Client: The target is a BLUF protein (sensors of blue light using FAD) from an unclassified Acinetobacter.

Target sequence: MQQFSYASVSTADASRLLIDVREILNEARHFNFEHKISGALYYADGHYFQCLEGDETTLDILLQKLHKDKRHHQIRLFQRKNIEKKQFQEWSMKFVGRQSPVKQALIDMGFSQFTPTQFTQDQADYLIRFLTRAQDTDFNELQRNAV

Starting minibinder: MIKLTLRLDEKKSGKFTATIKADIKTEEDLNDALDLLAFATNSFEKYAKKEKIKNMEGVVIKEGNKLTIKIGDKTKEFIIQ

Backbone model:
Amino acid sequence: MQQFSYASVSTADASRLLIDVREILNEARHFNFEHKISGALYYADGHYFQCLEGDETTLDILLQKLHKDKRHHQIRLFQRKNIEKKQFQEWSMKFVGRQSPVKQALIDMGFSQFTPTQFTQDQADYLIRFLTRAQDTDFNELQRNAV
Amino acid sequence: MIKLTLRLDEKKSGKFTATIKADIKTEEDLNDALDLLAFATNSFEKYAKKEKIKNMEGVVIKEGNKLTIKIGDKTKEFIIQ
């Protein structure tokens, strides 16, 4: 079972960005569910970062689709890893918000803006650890802290 | 105002889909909409999985600091600080 991550630059202008992200999420959750892929996606500052986990053959098919997707470009692939256990098992696609622990990870790495196309492999691996720890909020927990 | 409709339908080959309507005038409005999309879709998927729900529709509305969540007949409102 493999894991890989990639960074890319969104092609959307301000009027298309929300539409593109919604479409990407809906399509990714659909494909990943059907093909037993788990993953996480983060967007900030015109850039995407995505981590994907699944069978090698299925990940190869997905990578071909990613290269043909016109909603992003300047794709930077990080090293594939063999893994024994998924980190995003519960998620077809976890979409991590910009106001999460990832913001602190960027500061720690010395980035003032999210430019993952410039990351080293170690920086990509560091970011993945923060994606796994991004808050999962139960609706009932919101009730406890409302107001 | 940001309104999301989230739908889980077992018969369509996706886990669930979201639609979003948002009044975007500034970059901050866009970022708020993206953050709400993240929160709502993650929370909805996790809730459906935990409760083993196969067909569900939810609505999330954010108006300033007020968050309204409706799932089935349940409606809850929150003030986000």
């Amino acid at each position: 079972m493999q894991q890989f991550s990639y960074a890319s630059v969104s092609t959307a202008d301000a009027s298309r960005l929300l539409i593109d992200v919604r479409e990407i999420l809906n399509e990714a959750r659909h494909f990943n569910f059907e093909h037993k892929i788990s993953g996480a996606l983060y967007y900030a500052d015109g850039h995407y970062f995505q981590c994907l986990e699944g069978d090698e053959t299925t990940l190869d098919i997905l990578l071909q689709k990613l290269h043909k997707d016109k909603r992003h470009h300047q794709i930077r692939l990080f090293q594939r890893k063999n893994i024994e256990k998924k980190q995003f098992q519960e998620w077809s696609m976890k979409f991590v918000g910009r106001q999460s622990p990832v913001k602190q990870a960027l500061i720690d790495m010395g980035f003032s803006q999210f430019t993952p196309t410039q990351f080293t492999q170690d920086q990509a691996d560091y970011l993945i650890r923060f994606l796994t720890r991004a808050q999962d909020t139960d609706f009932n927990e919101l009730q406890r802290n409302a107001v | 105002m940001i309104k999301l409709t989230l739908r889980l339908d077992e018969k369509k080959s996706g886990k669930f889909t979201a639609t979003i309507k948002a009044d975007i005038k500034t970059e901050e409005d866009l970022n708020d909409a993206l953050d709400l999309l993240a929160f709502a879709t993650n929370s909805f998927e996790k809730y459906a999985k935990k409760e083993k729900i196969k067909n569900m529709e939810g609505v999330v509305i954010k108006e300033g600091n007020k968050l309204t969540i409706k799932i089935g007949d349940k409606t809850k409102e929150f003030i986000i600080q």

Consultant: All structures and binding effects here are computed predictions, and none has been checked by experiment.

Client: What do p.Phe16Leu and p.Phe39Trp do for the binder?

Consultant: Predicted affinity is about the same, so the parent sequence stays. In the binder's second strand, Leu16 rests against target Arg29 as phenylalanine did. In its helix, Trp39 keeps target Thr137 and Leu142, adding a hydrogen bond to Thr137 and contact with Phe139, for no net benefit.

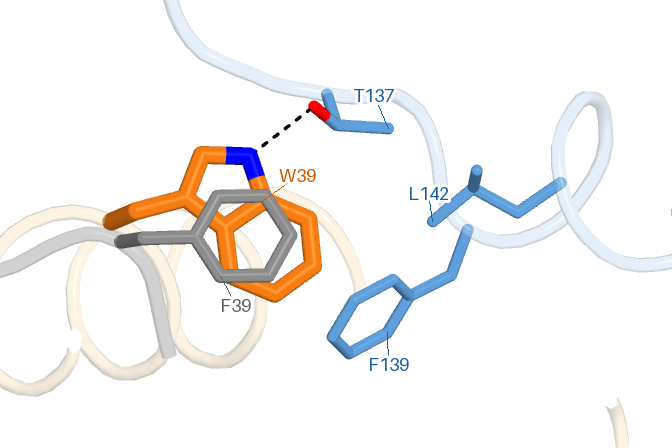
Binder p.Phe39Trp, with the old side chain gray, the new one orange, and target Thr137, Phe139 and Leu142 blue. Throughout, dashed lines are the polar contacts of just the one model drawn; only those that persist from model to model count as bonds in the text.

Client: What about p.Phe16Tyr alone?

Consultant: Predicted affinity decreases sharply, and the change is dropped. Binder Phe16 lay against target Arg29, whereas the tyrosine design cannot be placed reliably on the target. Tyrosine adds only a hydroxyl, and the contacts do not explain so large an effect.

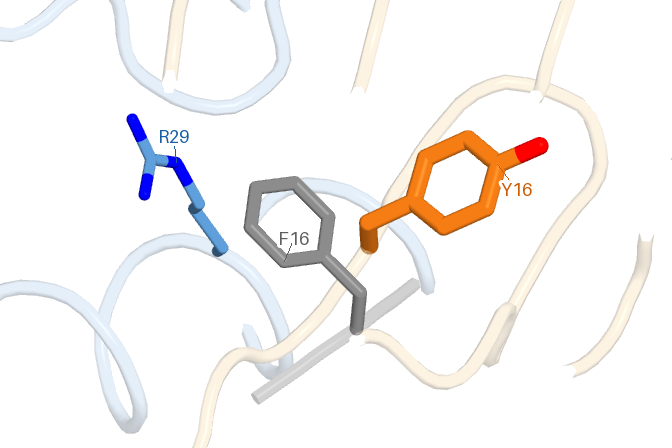
Binder p.Phe16Tyr, superimposed on the earlier pose, beside target Arg29.

Client: And p.Phe16Leu with p.Asp32Leu?

Consultant: Predicted affinity hardly moves, and neither is kept. Binder Leu16 only grazes target Asn26 and Arg29. In the binder's helix, Leu32 gives up aspartate's salt bridge to target Arg98, and binder Asp35 loses its own, which suggests that these charge pairs are dispensable here.

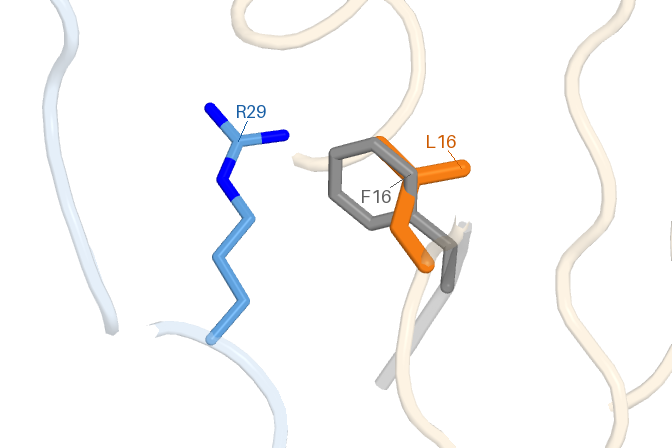
Binder p.Phe16Leu beside target Arg29.

Client: How does a design with p.Lys12Arg, p.Ala18Asn and p.Thr41Ser fare?

Consultant: Its predicted affinity is higher, and it becomes the parent sequence. In the binder's second strand, Ala18 made a backbone hydrogen bond to target Asn26. Asn18 keeps that, adding a side-chain bond to Asn26 and a backbone bond to target Arg22. In the binder's helix, Ser41 retains threonine's hydrogen bond to target Arg29 without its packing, while loop position 12 makes no lasting contact either way. The added polar bonds may explain the gain, but no change is isolated.

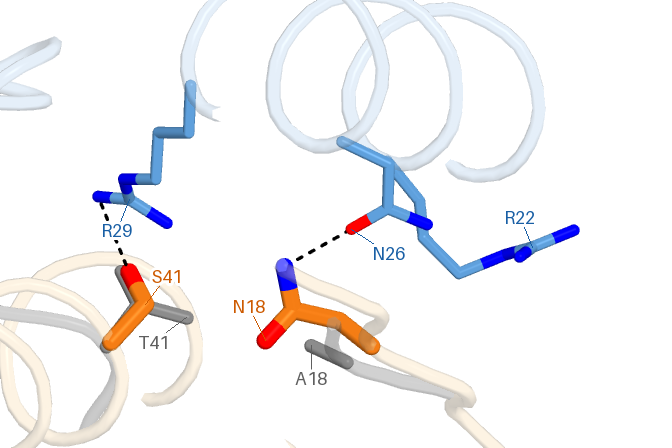
Binder p.Ala18Asn and p.Thr41Ser with target Arg22, Asn26 and Arg29.

Client: What happens with p.Thr17Gln and p.Asn18Ala?

Consultant: The pair is expected to hurt badly and is discarded. Binder Thr17 brushed target Asn26, and binder Asn18 bonded to target Arg22 and Asn26; now no dependable binding arrangement emerges. Losing the amide may contribute, but the starting binder managed with alanine, so the glutamine or the combination may matter.

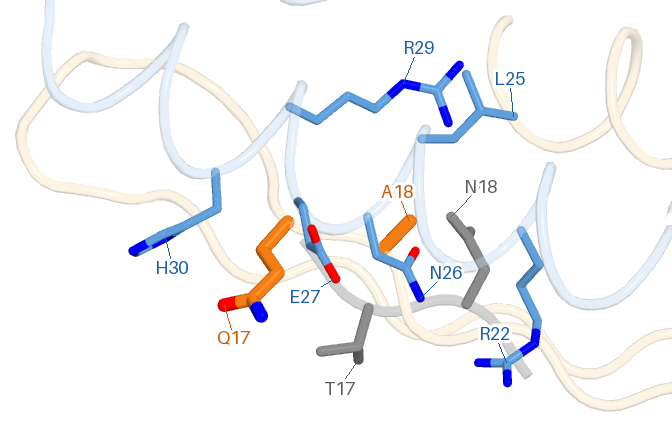
Binder p.Asn18Ala and p.Thr17Gln, overlaid on the earlier pose, near target Arg22, Asn26 and Arg29.

Client: And p.Leu34Tyr, in the helix?

Consultant: Predicted affinity is far lower, so leucine stays. Binder Leu34 nestles against target Leu18, Val21 and Tyr43, and with tyrosine the binder's placement becomes uncertain. This hydrophobic patch probably cannot accommodate a larger, rigid ring with a polar tip.

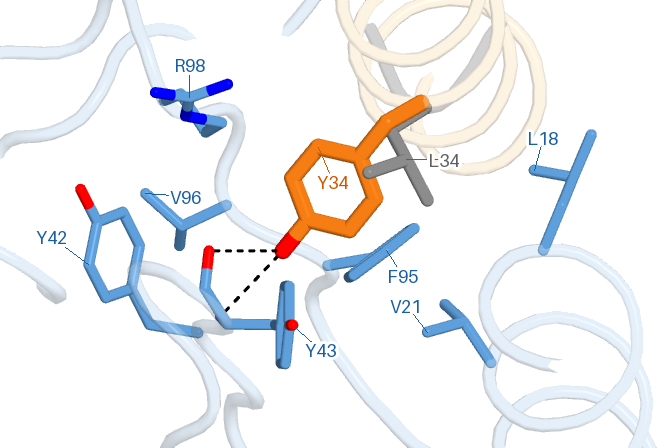
Binder p.Leu34Tyr among target residues including Leu18, Val21, Tyr43 and Phe95.

Client: What comes of p.Asn31Tyr with p.Ile71Thr?

Consultant: Predicted affinity is essentially unchanged, as is the parent sequence. In the binder's helix, Tyr31 still lies against target Arg98, but trades asparagine's hydrogen bond to it for one to the target's Asp45 backbone, and reaches target Tyr43. In the binder's fourth strand, Thr71 loses isoleucine's contact with target Phe139. Gains and losses may cancel.

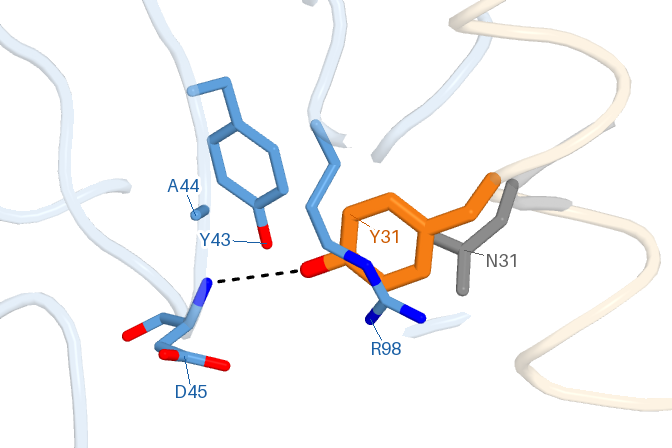
Binder p.Asn31Tyr with target Tyr43, Ala44, Asp45 and Arg98.

Client: How about p.Ser43Met?

Consultant: Predicted affinity increases, and methionine is carried forward. In the binder's helix, Ser43 bonded to the backbone of target Thr137 and touched Phe139. Met43 gives up the bond and packs against both, suggesting that a long, flexible, nonpolar side chain suits this spot. The binder also gains a Lys50 salt bridge to target Asp138, a Glu51 hydrogen bond to target Asn140, and Lys74 contact with target Phe139.

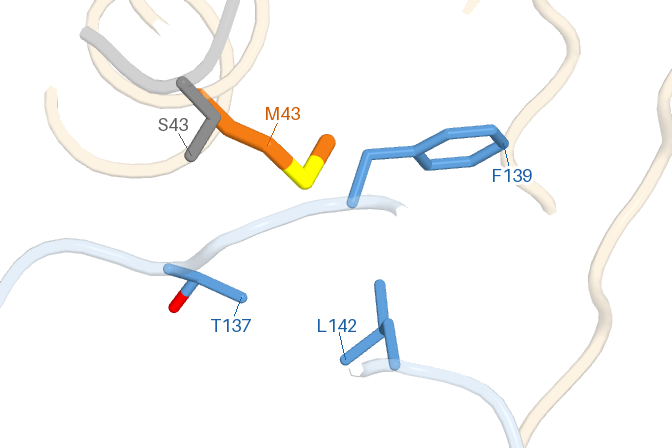
Binder p.Ser43Met with target Thr137, Phe139 and Leu142.

Client: What does p.Phe16Tyr do in this parent sequence?

Consultant: It leaves predicted affinity about level and is not adopted. Binder Tyr16 keeps the contact with target Arg29 and adds target Phe33. Its earlier heavy penalty therefore seems to depend on the surrounding sequence, or to reflect uncertainty in the prediction.

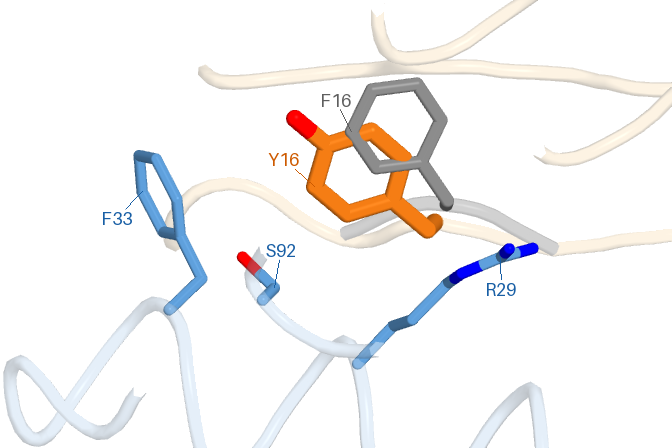
Binder p.Phe16Tyr with target Arg29, Phe33 and Ser92.

Client: And p.Glu28Thr, p.Ser41Asp and p.Ile71Val together?

Consultant: Predicted affinity decreases greatly, so all are dropped. Binder position 28 has no stable contact before or after, and binder Val71 still meets target Phe139. Binder Asp41 replaces serine's hydrogen bond with a salt bridge to target Arg29, but binder Asn42 loses its bond to that arginine, and binder Glu45 its bond to the target's Ser92 backbone. Aspartate may disrupt a shared polar network, though the other changes could contribute.

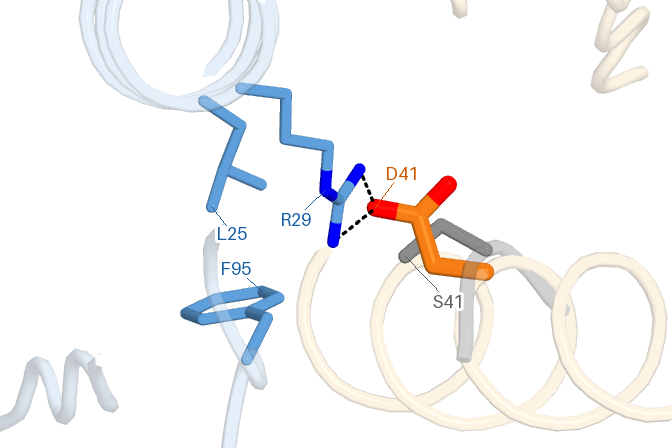
Binder p.Ser41Asp with target Leu25, Arg29 and Phe95.

Client: What about p.Ile20Arg, in the second strand?

Consultant: That is expected to hurt severely, and isoleucine remains. Binder Ile20 sat against target Leu18 and Arg22, while the arginine design finds no convincing placement. A positive charge is plausibly unwelcome between a hydrophobic leucine and another arginine.

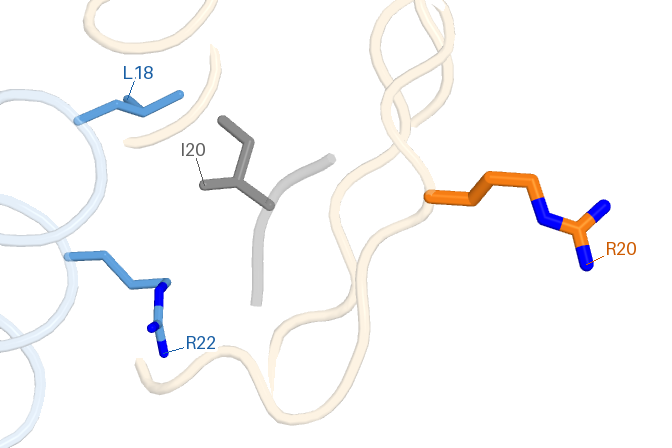
Binder p.Ile20Arg, superimposed on the earlier pose, with target Leu18 and Arg22.

Client: And p.Ser13Lys with p.Ile20Ala?

Consultant: This design has much lower predicted affinity and is set aside. Binder Ala20 still touches target Arg22 but no longer reaches Leu18. In a binder loop, Lys13 loses serine's faint contacts with target His30 and Glu34. Lost hydrophobic coverage at position 20 would fit the arginine result too, although the two changes are not separated.

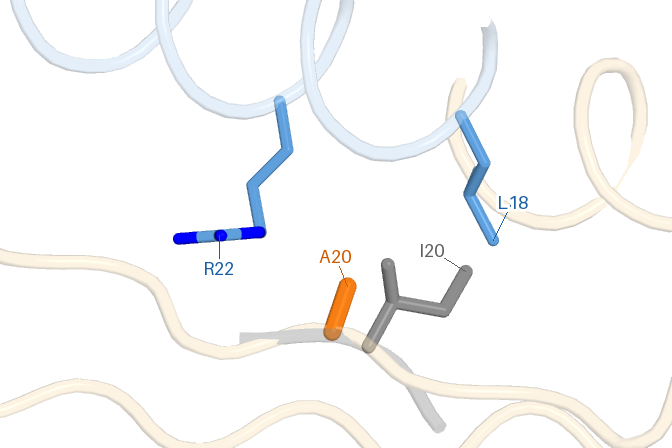
Binder p.Ile20Ala with target Leu18 and Arg22.

Client: How do p.Phe16Leu, p.Ala38Val and p.Lys76Ile fare?

Consultant: Predicted affinity is lower, and the parent sequence stands. Binder Leu16 only skims target Arg29, where phenylalanine packed, and Val38 in the helix adds target Gly97 to its contact with Phe95. In the binder's fifth strand, Ile76 extends to target Gln143 and Ala146 but loses lysine's hydrogen bond to the Phe139 backbone. Broader contact does not ensure a gain, and which change is responsible is unclear.

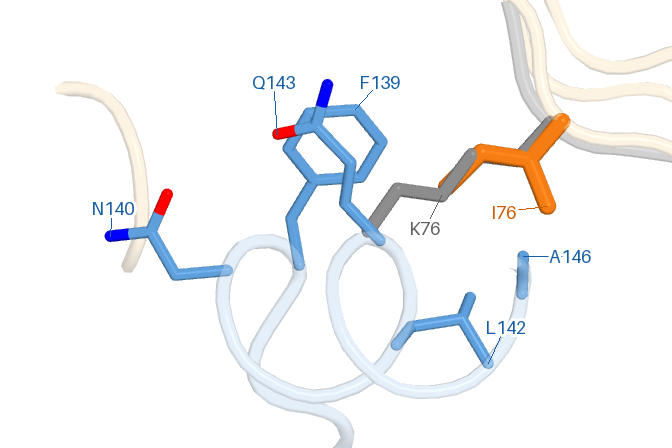
Binder p.Lys76Ile with target Phe139, Asn140, Leu142, Gln143 and Ala146.

Client: What is the effect of p.Asn18Pro?

Consultant: It is expected to hurt, so asparagine stays. Binder Pro18 touches target Arg22 and Asn26 but makes none of asparagine's hydrogen bonds to them. Proline has no backbone amide hydrogen and constrains the chain, which probably suits this hydrogen-bonding strand poorly.

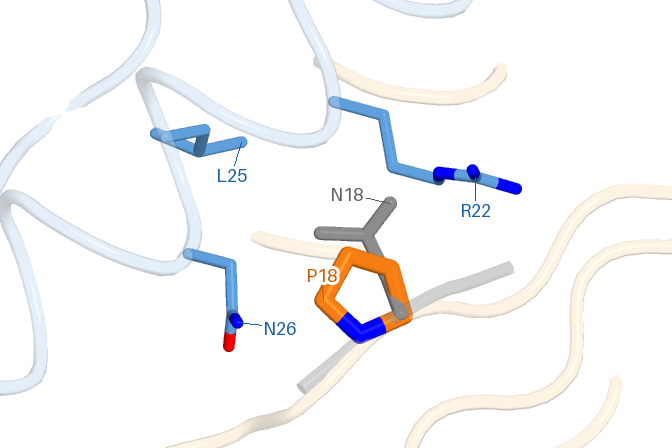
Binder p.Asn18Pro with target Arg22, Leu25 and Asn26.

Client: What about p.Gly14Trp, p.Met43Asn and p.Lys46Ser?

Consultant: Predicted affinity decreases, and none is retained. In the binder's loop, Trp14 leans on target Phe33, which glycine hardly reached. Binder Asn43 bonds to the backbone of target Thr137 and Phe139, but the neighboring contacts that arrived with methionine disappear. In the binder's helix, Ser46 touches target Trp91 and lacks lysine's salt bridge to target Asp136. Either helix change could outweigh the new aromatic contact.

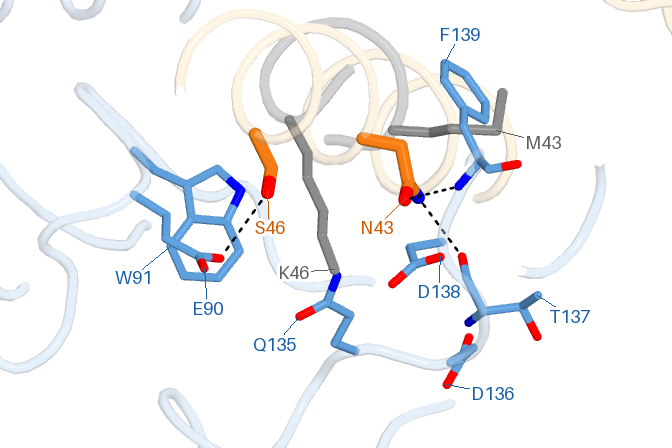
Binder p.Met43Asn and p.Lys46Ser near target Trp91, Asp136, Thr137, Asp138 and Phe139.

Client: And p.Lys15Leu with p.Ile80Leu?

Consultant: Together they are expected to help, and both enter the parent sequence. Both lie in binder loops: Leu15 exchanges lysine's packing against target His30 for glancing contact with Asn26 and Arg29, while Leu80 loses a faint touch on target Val147. Nearby, binder Ser13, Phe16 and Thr17 gain contact with target Phe33, Asn26 and Arg22, respectively, though Phe16 leaves target Arg29 and binder Asn18 loses its bonds to Asn26. The benefit may come from this resettling, since the leucines' own contacts do not explain it.

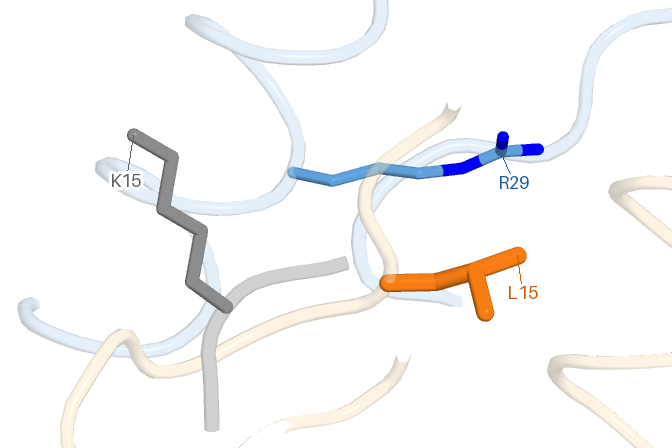
Binder p.Lys15Leu near target Arg29, with the old binder overlaid on the new pose.

Client: What does p.Leu15Val do?

Consultant: Predicted affinity holds steady, and leucine is kept. Binder Val15 grazes target Asn26 and Arg29 just as leucine does, so the exact shape of this nonpolar side chain seems unimportant.

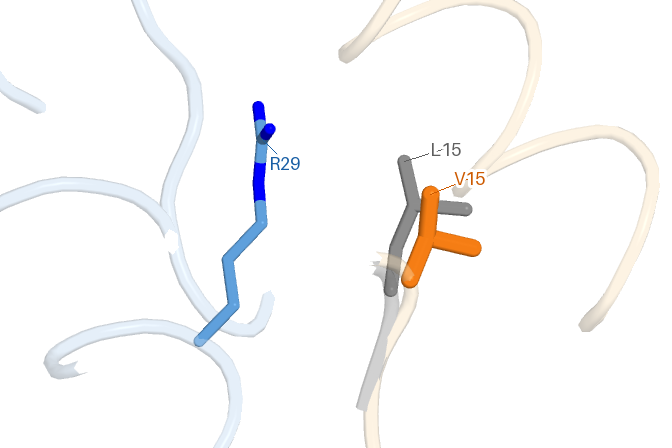
Binder p.Leu15Val beside target Arg29.

Client: How about p.Phe16Tyr, p.Ser41Ile and p.Met43Ser?

Consultant: Predicted affinity is lower for this design, which is not adopted. Binder Tyr16 keeps the contact with target Asn26. Binder Ile41 cannot make serine's hydrogen bond to target Arg29, and binder Asn42 loses its bond there too. Binder Ser43 bonds to the target's Thr137 backbone but gives up packing against Thr137 and Phe139. Undoing the helpful methionine probably contributes, and the lost bonds to Arg29 may too.

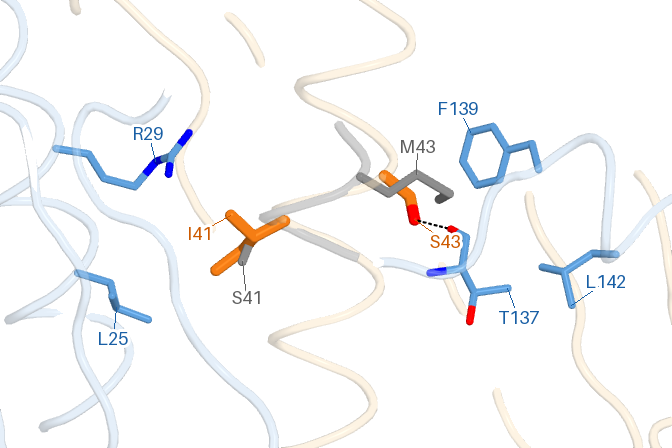
Binder p.Met43Ser and p.Ser41Ile with target Leu25, Arg29, Thr137, Phe139 and Leu142.

Client: Which design is best overall?

Consultant: The one carrying p.Lys12Arg, p.Lys15Leu, p.Ala18Asn, p.Thr41Ser, p.Ser43Met and p.Ile80Leu. Its predicted affinity is far higher than the starting binder's, and its interface is modeled with confidence.

Its sequence: MIKLTLRLDEKRSGLFTNTIKADIKTEEDLNDALDLLAFASNMFEKYAKKEKIKNMEGVVIKEGNKLTIKIGDKTKEFILQ

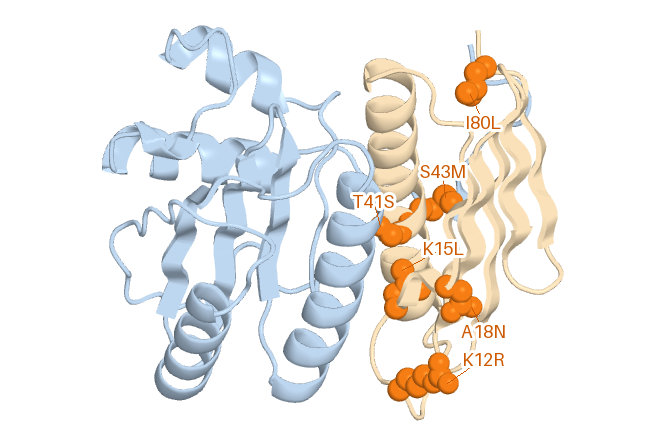
The whole final complex, with the target pale blue, the binder pale orange, and side chains that differ from the start as orange spheres.

Client: So what does this target want from a binder?

Consultant: The predictions favor nonpolar cover for two patches. Around target Leu18, Val21, Leu25 and Phe95, the binder supplies aliphatic Ile20, Leu34 and Leu37. Around target Phe139 and Leu142, it supplies Met43, Ile69, Ile71 and Phe78. Methionine at 43 is the only change expected to help that appears in isolation.

Around those patches, the favored design uses polar contacts. Binder Ser41, which is small and neutral, joins Asn42 and Glu45 in holding target Arg29, and the binder's backbone at Thr17 and Asn18 bonds to target Asn26 and Arg22. Binder Lys46 and Lys50 pair with target Asp136 and Asp138. The salt bridges to target Arg98 seem more negotiable, and binder position 15 accepts leucine or valine.

The predictions argue against tyrosine at binder position 34, arginine at 20 and proline at 18. Less certainly, because other changes came along, they disfavor alanine at 20, aspartate or isoleucine at 41, and asparagine at 43. A new hydrogen bond or salt bridge is best judged alongside the packing and neighboring bonds it displaces.